Designing a minibinder against a DeoR/GlpR regulator

The target is a bacterial DeoR/GlpR transcriptional regulator.

Target sequence: MKQMLANNRKRLILETLKKKGGIKITELAEKLNKSRMTITRDMDELANNGLLLRVHGGAVSNISRSYEPPYFSRKGLRNEAKQAIASAANDLITEGNTLILDVGSTTRELAHHLKSRKNLTVITPSLEHAMDLAGNSAMKLIVTGGIVRLGEMSLVGPISENSLKEFNVDKAFIGAGGVDLKAGLTEYNMEDAQVKKYIIENTRQSIVLADSTKLGSVTLSNVIPMEKIDILITDSEAEPVFIEGLEEMGVQVIIAKQFKKEVREYLEG

Starting binder sequence: MTVKEIREKLEMIRDILNDIIEAGPQPEDEEDAYWLMYQALQLKKHLQYHKDDPEYQELMDLIGELKEKVKWILKKLS

The two are predicted to dock like this:
Amino acid sequence: MKQMLANNRKRLILETLKKKGGIKITELAEKLNKSRMTITRDMDELANNGLLLRVHGGAVSNISRSYEPPYFSRKGLRNEAKQAIASAANDLITEGNTLILDVGSTTRELAHHLKSRKNLTVITPSLEHAMDLAGNSAMKLIVTGGIVRLGEMSLVGPISENSLKEFNVDKAFIGAGGVDLKAGLTEYNMEDAQVKKYIIENTRQSIVLADSTKLGSVTLSNVIPMEKIDILITDSEAEPVFIEGLEEMGVQVIIAKQFKKEVREYLEG
Amino acid sequence: MTVKEIREKLEMIRDILNDIIEAGPQPEDEEDAYWLMYQALQLKKHLQYHKDDPEYQELMDLIGELKEKVKWILKKLS
């Protein structure tokens, strides 16, 4: 029987764990035709990297950990636009900046970049982003209070809103339900929309992070006209006519490189 | 993110790229090679906040190694 390479084995352990949520050492040892000691070492290495949680006799998924490993499955190419947008947003941040970091999946990709940054002050009404950033001892992290809204794990209501009023930051990174030339910045949920208004009011520079699927979309709650936003960062699939419309309003548009384009440029250099 | 964490993740990327090379690259590996290199570039950005660390140059060299492995994989698939 062909001997499996250790890294193929670790990859298979993680894929199995994704499917089942948890697995026993004995099951993996039998499935992979390896000793329990070999599987234990693999699991301990993966646990030390934050990729699973060890339990008695096995492991469970550590999907809720704030840092995802680089070993995505061959089918795991989701969110490429969001990652490109977050990388472009991270490039705008300098040491000493004070930031507000809004809720959302695109701003979460930026939070992942901020985990290793130094000498930043970050204020967030996102419980999820707060947990992602809490381990960075070189950062001043301020978490608003508020009522937790499930789903987005956002902190909403007067406590959150009043907390945001206490600050005036250099940059705010703002998510979007939709971005439209007429309706402006919109959001699905009224409470999230209200918090977003206070974020925009309390920054010197407002930066909306929205992939191209959000452009031309209008959702339930109006937040603000787009001419009140300083920068939009979007991906390369954005329609040129939409970009021109925003630029005519005085919005700076940054087109984030898709990951393949960024990689090709690096490989050629 | 700590330098130890960056190293461990870059080494996992290298190991996956080595597995692709050893098995002989297949058409579906093209997207994975791009994705893995992109992940390494994100780690490179994190590494820039650790320029004083004694492992800094070694990890930059590892990223260069990953670059060459990805170039080779993509050339074999072209």

Every structure and binding outcome here is predicted by computation rather than measured.

Q: If the variant with M1N, K9D and A23K were made, would we expect it to lose grip on the target?

A: No, its predicted grip tightens, and it becomes the working design. In helix 1, K9 only grazes the target, whereas D9 forms a salt bridge with target R65 and a hydrogen bond with target Y67. The binder moves, its first residue leaves target K115 and S116, and position 23 makes no lasting contact either way. The new charge pair may help, but the three changes share the credit.

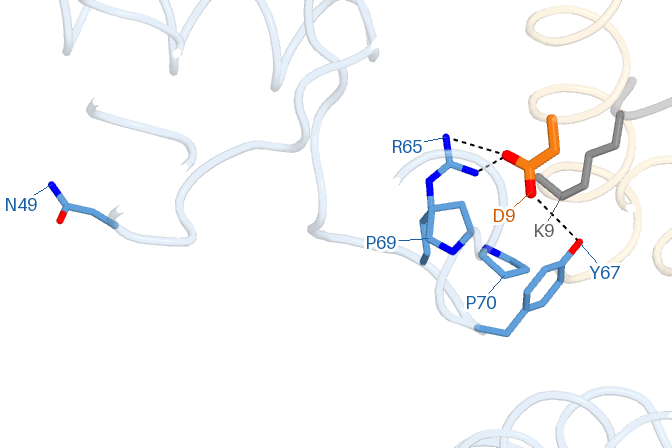
K9D near target R65, Y67 and P70, with the old side chain gray, the new one orange and target residues blue. Throughout, dashed lines are the polar contacts of just the one model drawn; only those that persist from model to model count as bonds in the text.

Q: Does the L41F variant gain or lose predicted affinity compared with the working design?

A: It loses predicted affinity, so leucine stays. From helix 2, L41 rests against target V263 and Y266. Phenylalanine keeps Y266 but trades V263 for E262, and binder Q42 loses its hydrogen bond to target S87. The larger, flat ring probably fits this patch less well.

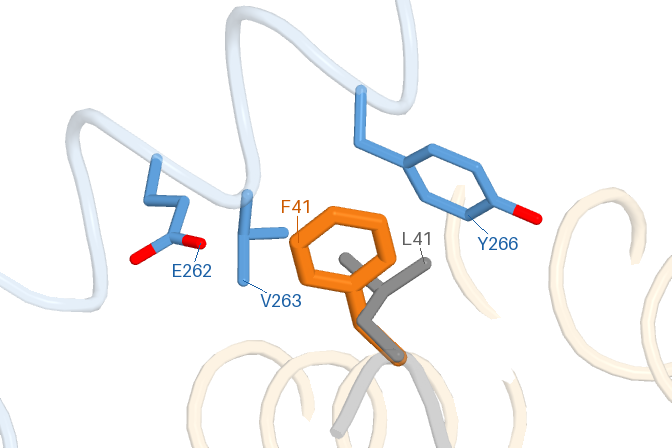
L41F beside target E262, V263 and Y266.

Q: Are W35F, L36R and L43I together harmful or helpful to the modelled complex?

A: Harmful, and these helix 2 changes are dropped. W35 donates a hydrogen bond to the backbone of target Y71, which a phenylalanine ring cannot do. R36 bonds to the backbone of target F72 in place of leucine's contact with target Y71, while I43 nearly loses the contact that L43 has with target Y67. Any of the three could be responsible.

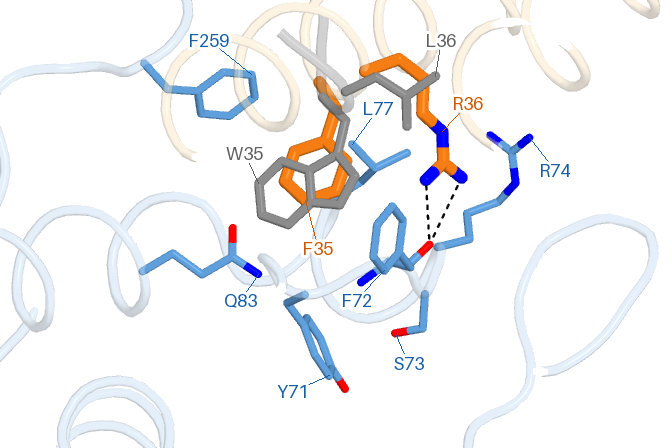
W35F and L36R near target Y71, F72, L77, Q83 and F259.

Q: Would the variant with E5N, W35Q and Y49W be a stronger or a weaker candidate for binding?

A: Weaker, the prediction suggests, so it is set aside. N5 lacks the hydrogen bonds from E5 to target S66. Q35 keeps target F259 but lets go of Y71 and Q83. W49 reaches target E95 but gives up tyrosine's hydrogen bond to target R117. Together these losses plausibly outweigh the gains.

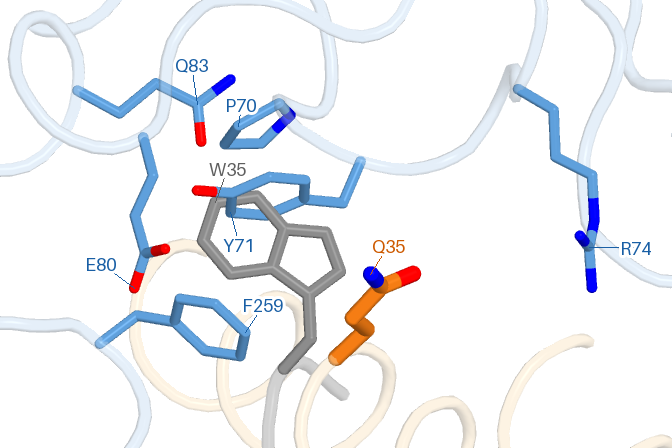
W35Q near target Y71, Q83 and F259.

Q: Would D19Y with I63K loosen the binder's predicted grip?

A: Yes, the predicted grip loosens, and neither change is kept. In helix 1, D19 forms a salt bridge with target K24, while the uncharged Y19 finds no regular partner. In helix 3, K63 gains a hydrogen bond to target Y266, but the binder shifts and its D9 parts from target R65. Losing those charge pairs may be the greater cost.

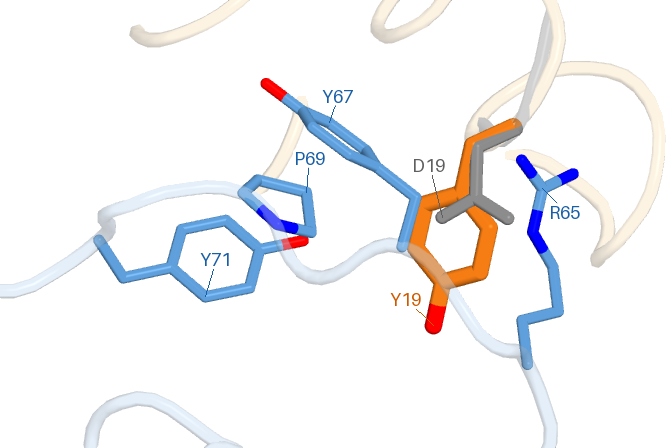
D19Y with target R65, Y67, P69 and Y71, the old binder overlaid on the new pose.

Q: Does the H46D variant gain or lose computed affinity?

A: It gains computed affinity and becomes the working design. Both side chains lie against target H113 and S116 from helix 2, but aspartate moves the hydrogen bond from S116 to H113, and a carboxylate is a natural partner for histidine. The binder also resettles: its N1 bonds to target H112 and S116, its E5 pairs with target K115, and its E5 and D9 leave target R65. Some of the benefit may come from this rearrangement.

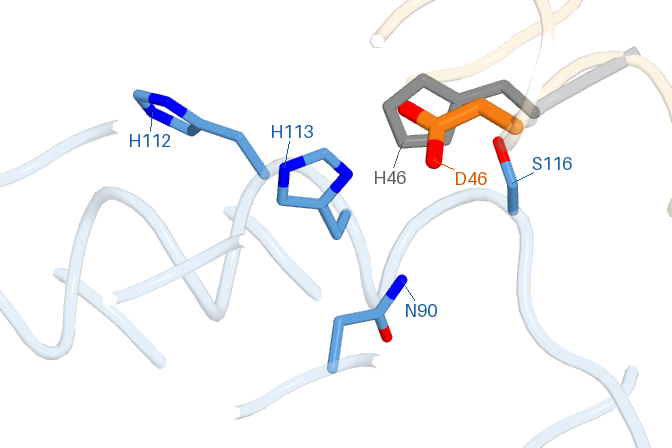
H46D beside target H112, H113 and S116.

Q: Is Q42L harmful or helpful to the predicted complex?

A: Helpful, and it joins the working design. In helix 2, Q42 touches target H113 and hydrogen bonds to target S87. Leucine gives up that bond but lies against both target Q83 and H113, and binder Y38 gains a hydrogen bond to the backbone of target A84. A snug nonpolar fit seems worth more here than glutamine's polar contact.

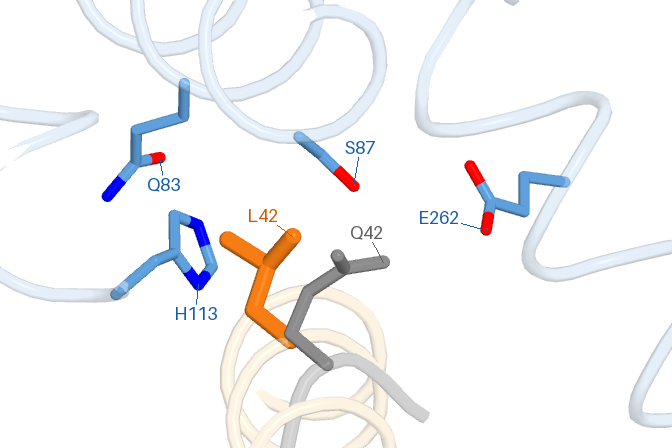
Q42L among target Q83, S87, H113 and E262.

Q: Would N1H, W35H and K67Y make a stronger or a weaker candidate?

A: Weaker, by prediction, and the working design stands. H1 preserves the backbone bonds of N1, and H35, like W35, bonds to target E80. In helix 3, Y67 replaces lysine's bonds to the backbone of target Y266 and G269 with one to L267. Binder M37, L41 and L42 each lose a contact, suggesting that helix 2 sits less well, though no single change can be blamed.

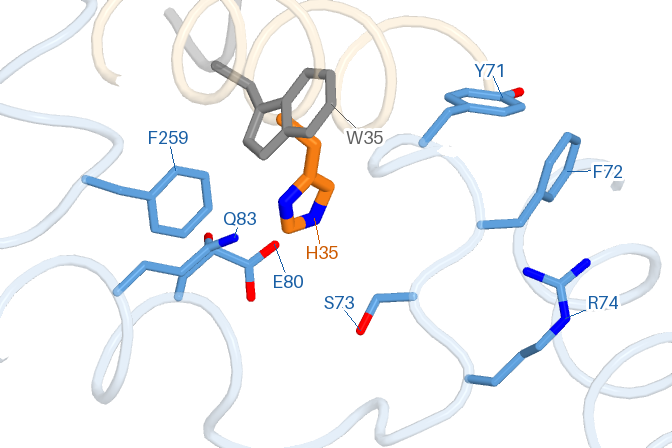
W35H near target E80, Q83 and F259.

Q: If the variant with D9P, I16T and L42I were made, would we expect it to lose grip?

A: Yes, its predicted grip loosens greatly, and it is discarded. P9 loses aspartate's contact with target Y71, T16 loses a faint touch on target F72, and I42 keeps target H113 but not Q83. Proline may distort helix 1, and threonine and isoleucine both branch near the backbone, which can strain a helix. These effects cannot be separated here.

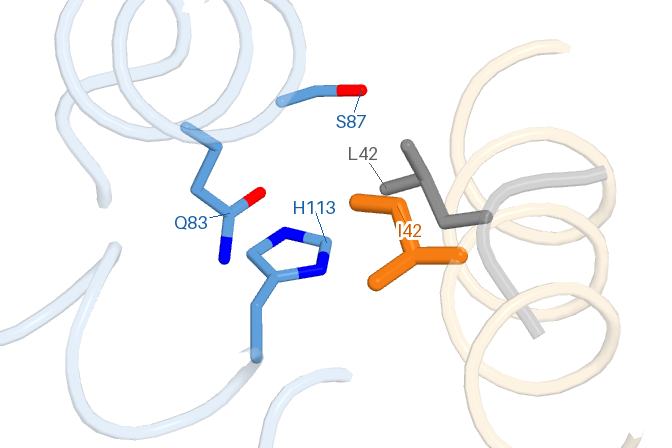
L42I beside target Q83, S87 and H113.

Q: Does the variant with Y34V and K44L gain or lose modelled affinity?

A: It gains modelled affinity, and both helix 2 changes enter the working design. V34 keeps tyrosine's contacts with target K260 and V263 and exchanges R264 for F259. L44 leans on target Y266, as lysine does. Nonpolar side chains may better suit this largely hydrophobic face of the target helix, although the contacts do not show which change matters more.

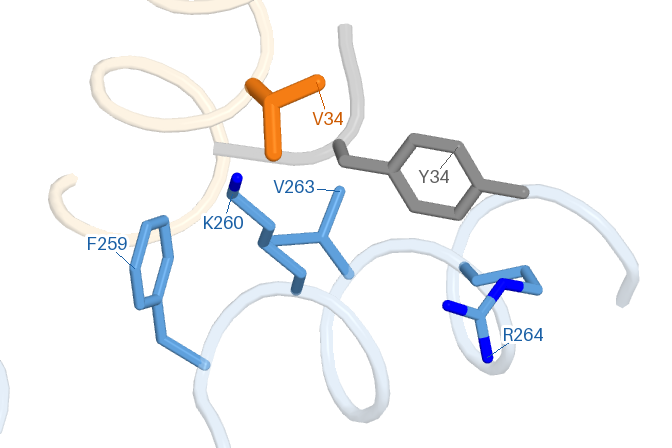
Y34V beside target F259, K260, V263 and R264.

Q: Is K67Y on its own harmful or helpful to the modelled complex?

A: Very harmful, so lysine stays. Tyrosine still touches target Y266 and L267, but the hydrogen bond to the Y266 backbone disappears, and binder M37, Y38 and L41 lose contacts too. Lysine's flexible, positive side chain probably suits the exposed carbonyls at the end of this target helix.

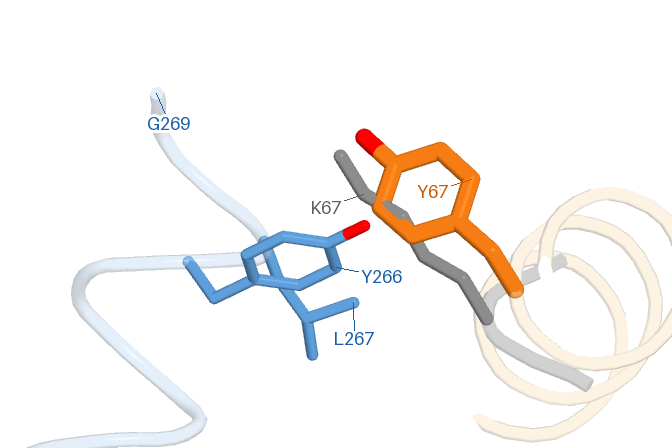
K67Y beside target Y266, L267 and G269.

Q: Would the D32S variant be a stronger or a weaker candidate?

A: Neither; its predicted binding seems about equivalent, and D32 stays. In the working design this helix 2 residue has no persistent target partner, and serine finds none either, so there is apparently little to gain or lose.

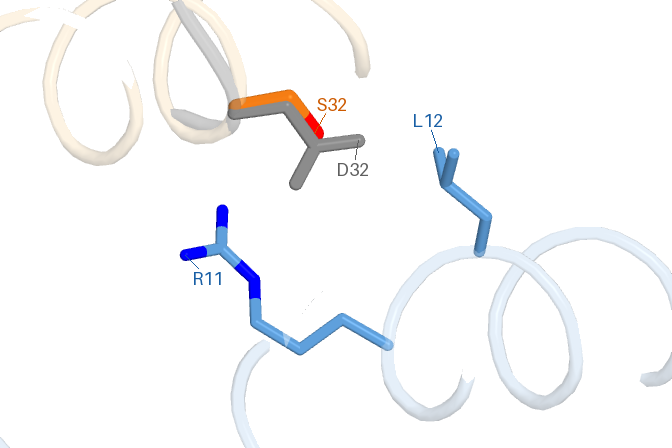
D32S with target R11 and L12, the old binder overlaid on the new pose.

Q: Would Y49H with K67I loosen the predicted grip?

A: Yes, the predicted grip loosens sharply, and both are dropped. H49 reproduces tyrosine's contacts with target S116 and R117. I67 loses the hydrogen bond to target Y266 and the contact with target L267, while binder W35 comes away from target E80. Given K67Y, losing lysine is the likelier cause, though this pair does not prove it.

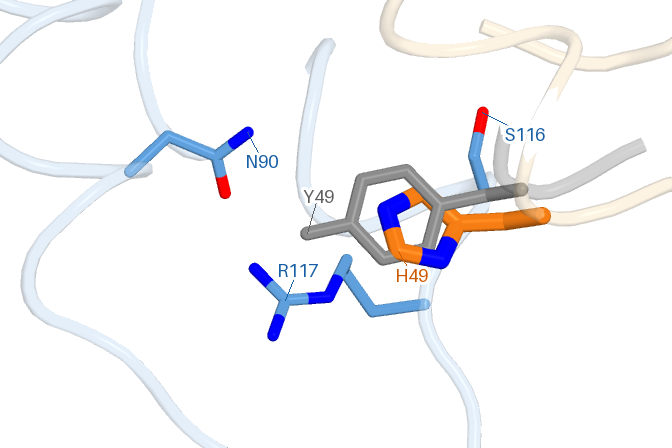
Y49H beside target N90, S116 and R117.

Q: Does the L42A variant gain or lose predicted affinity?

A: It loses a great deal of predicted affinity, so leucine remains. Alanine no longer reaches target Q83 and only brushes target H113. As the binder shifts, its W35 loses the hydrogen bond to target E80 and its L44 leaves target Y266. Being nonpolar appears insufficient at position 42 without leucine's bulk.

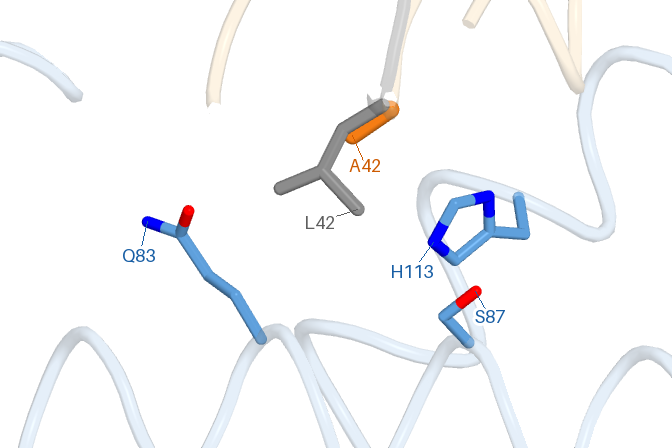
L42A beside target Q83, S87 and H113.

Q: Is D32I harmful or helpful to the computed complex?

A: Neither; it is roughly neutral and is not adopted. Isoleucine adds a contact with target P70 where aspartate has none, without clear benefit. As with serine, the position seems tolerant.

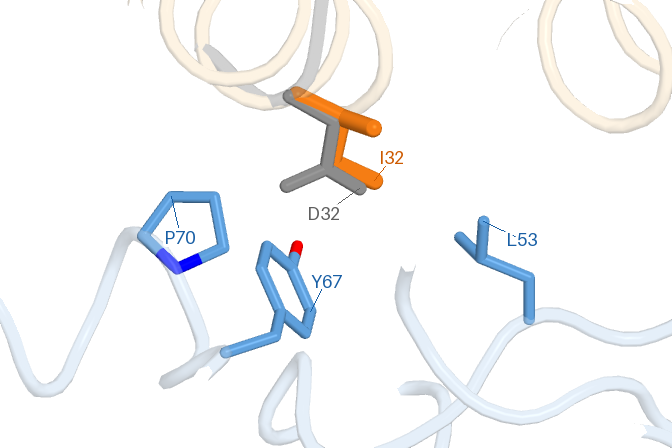
D32I with target L53, Y67 and P70, the old binder overlaid on the new pose.

The best design overall carries M1N, K9D, A23K, Y34V, Q42L, K44L and H46D. It is predicted to bind far better than the start, with a confidently modelled interface.

Final binder sequence: NTVKEIREDLEMIRDILNDIIEKGPQPEDEEDAVWLMYQALLLLKDLQYHKDDPEYQELMDLIGELKEKVKWILKKLS

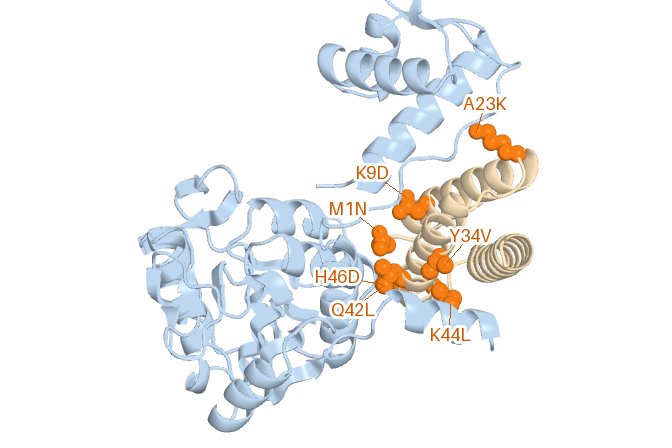
The final complex, with the target pale blue, the binder pale orange and side chains that differ from the start as orange spheres.

The predictions favor an interface carried by binder helix 2, with support from helix 3. Binder V34, M37, Y38, L41, L44 and V70 supply hydrophobic surface to the patch formed by target F259, V263, Y266 and L267. Leucine is the best side chain tried at binder position 42, against target Q83.

Around this core they favor well-placed polar groups: binder W35 bonding to target E80, binder K45 to target S87 and E262, binder D46 to target H113, binder Y49 to target R117, and especially binder K67 to the backbone of target Y266.

Binder position 32 tolerates both substitutions tried. The predictions argue against phenylalanine at 41, alanine at 42 and tyrosine at 67. Less certainly, since these changes come in groups, they also disfavor isoleucine at 42 or 67, proline in helix 1 and replacing W35.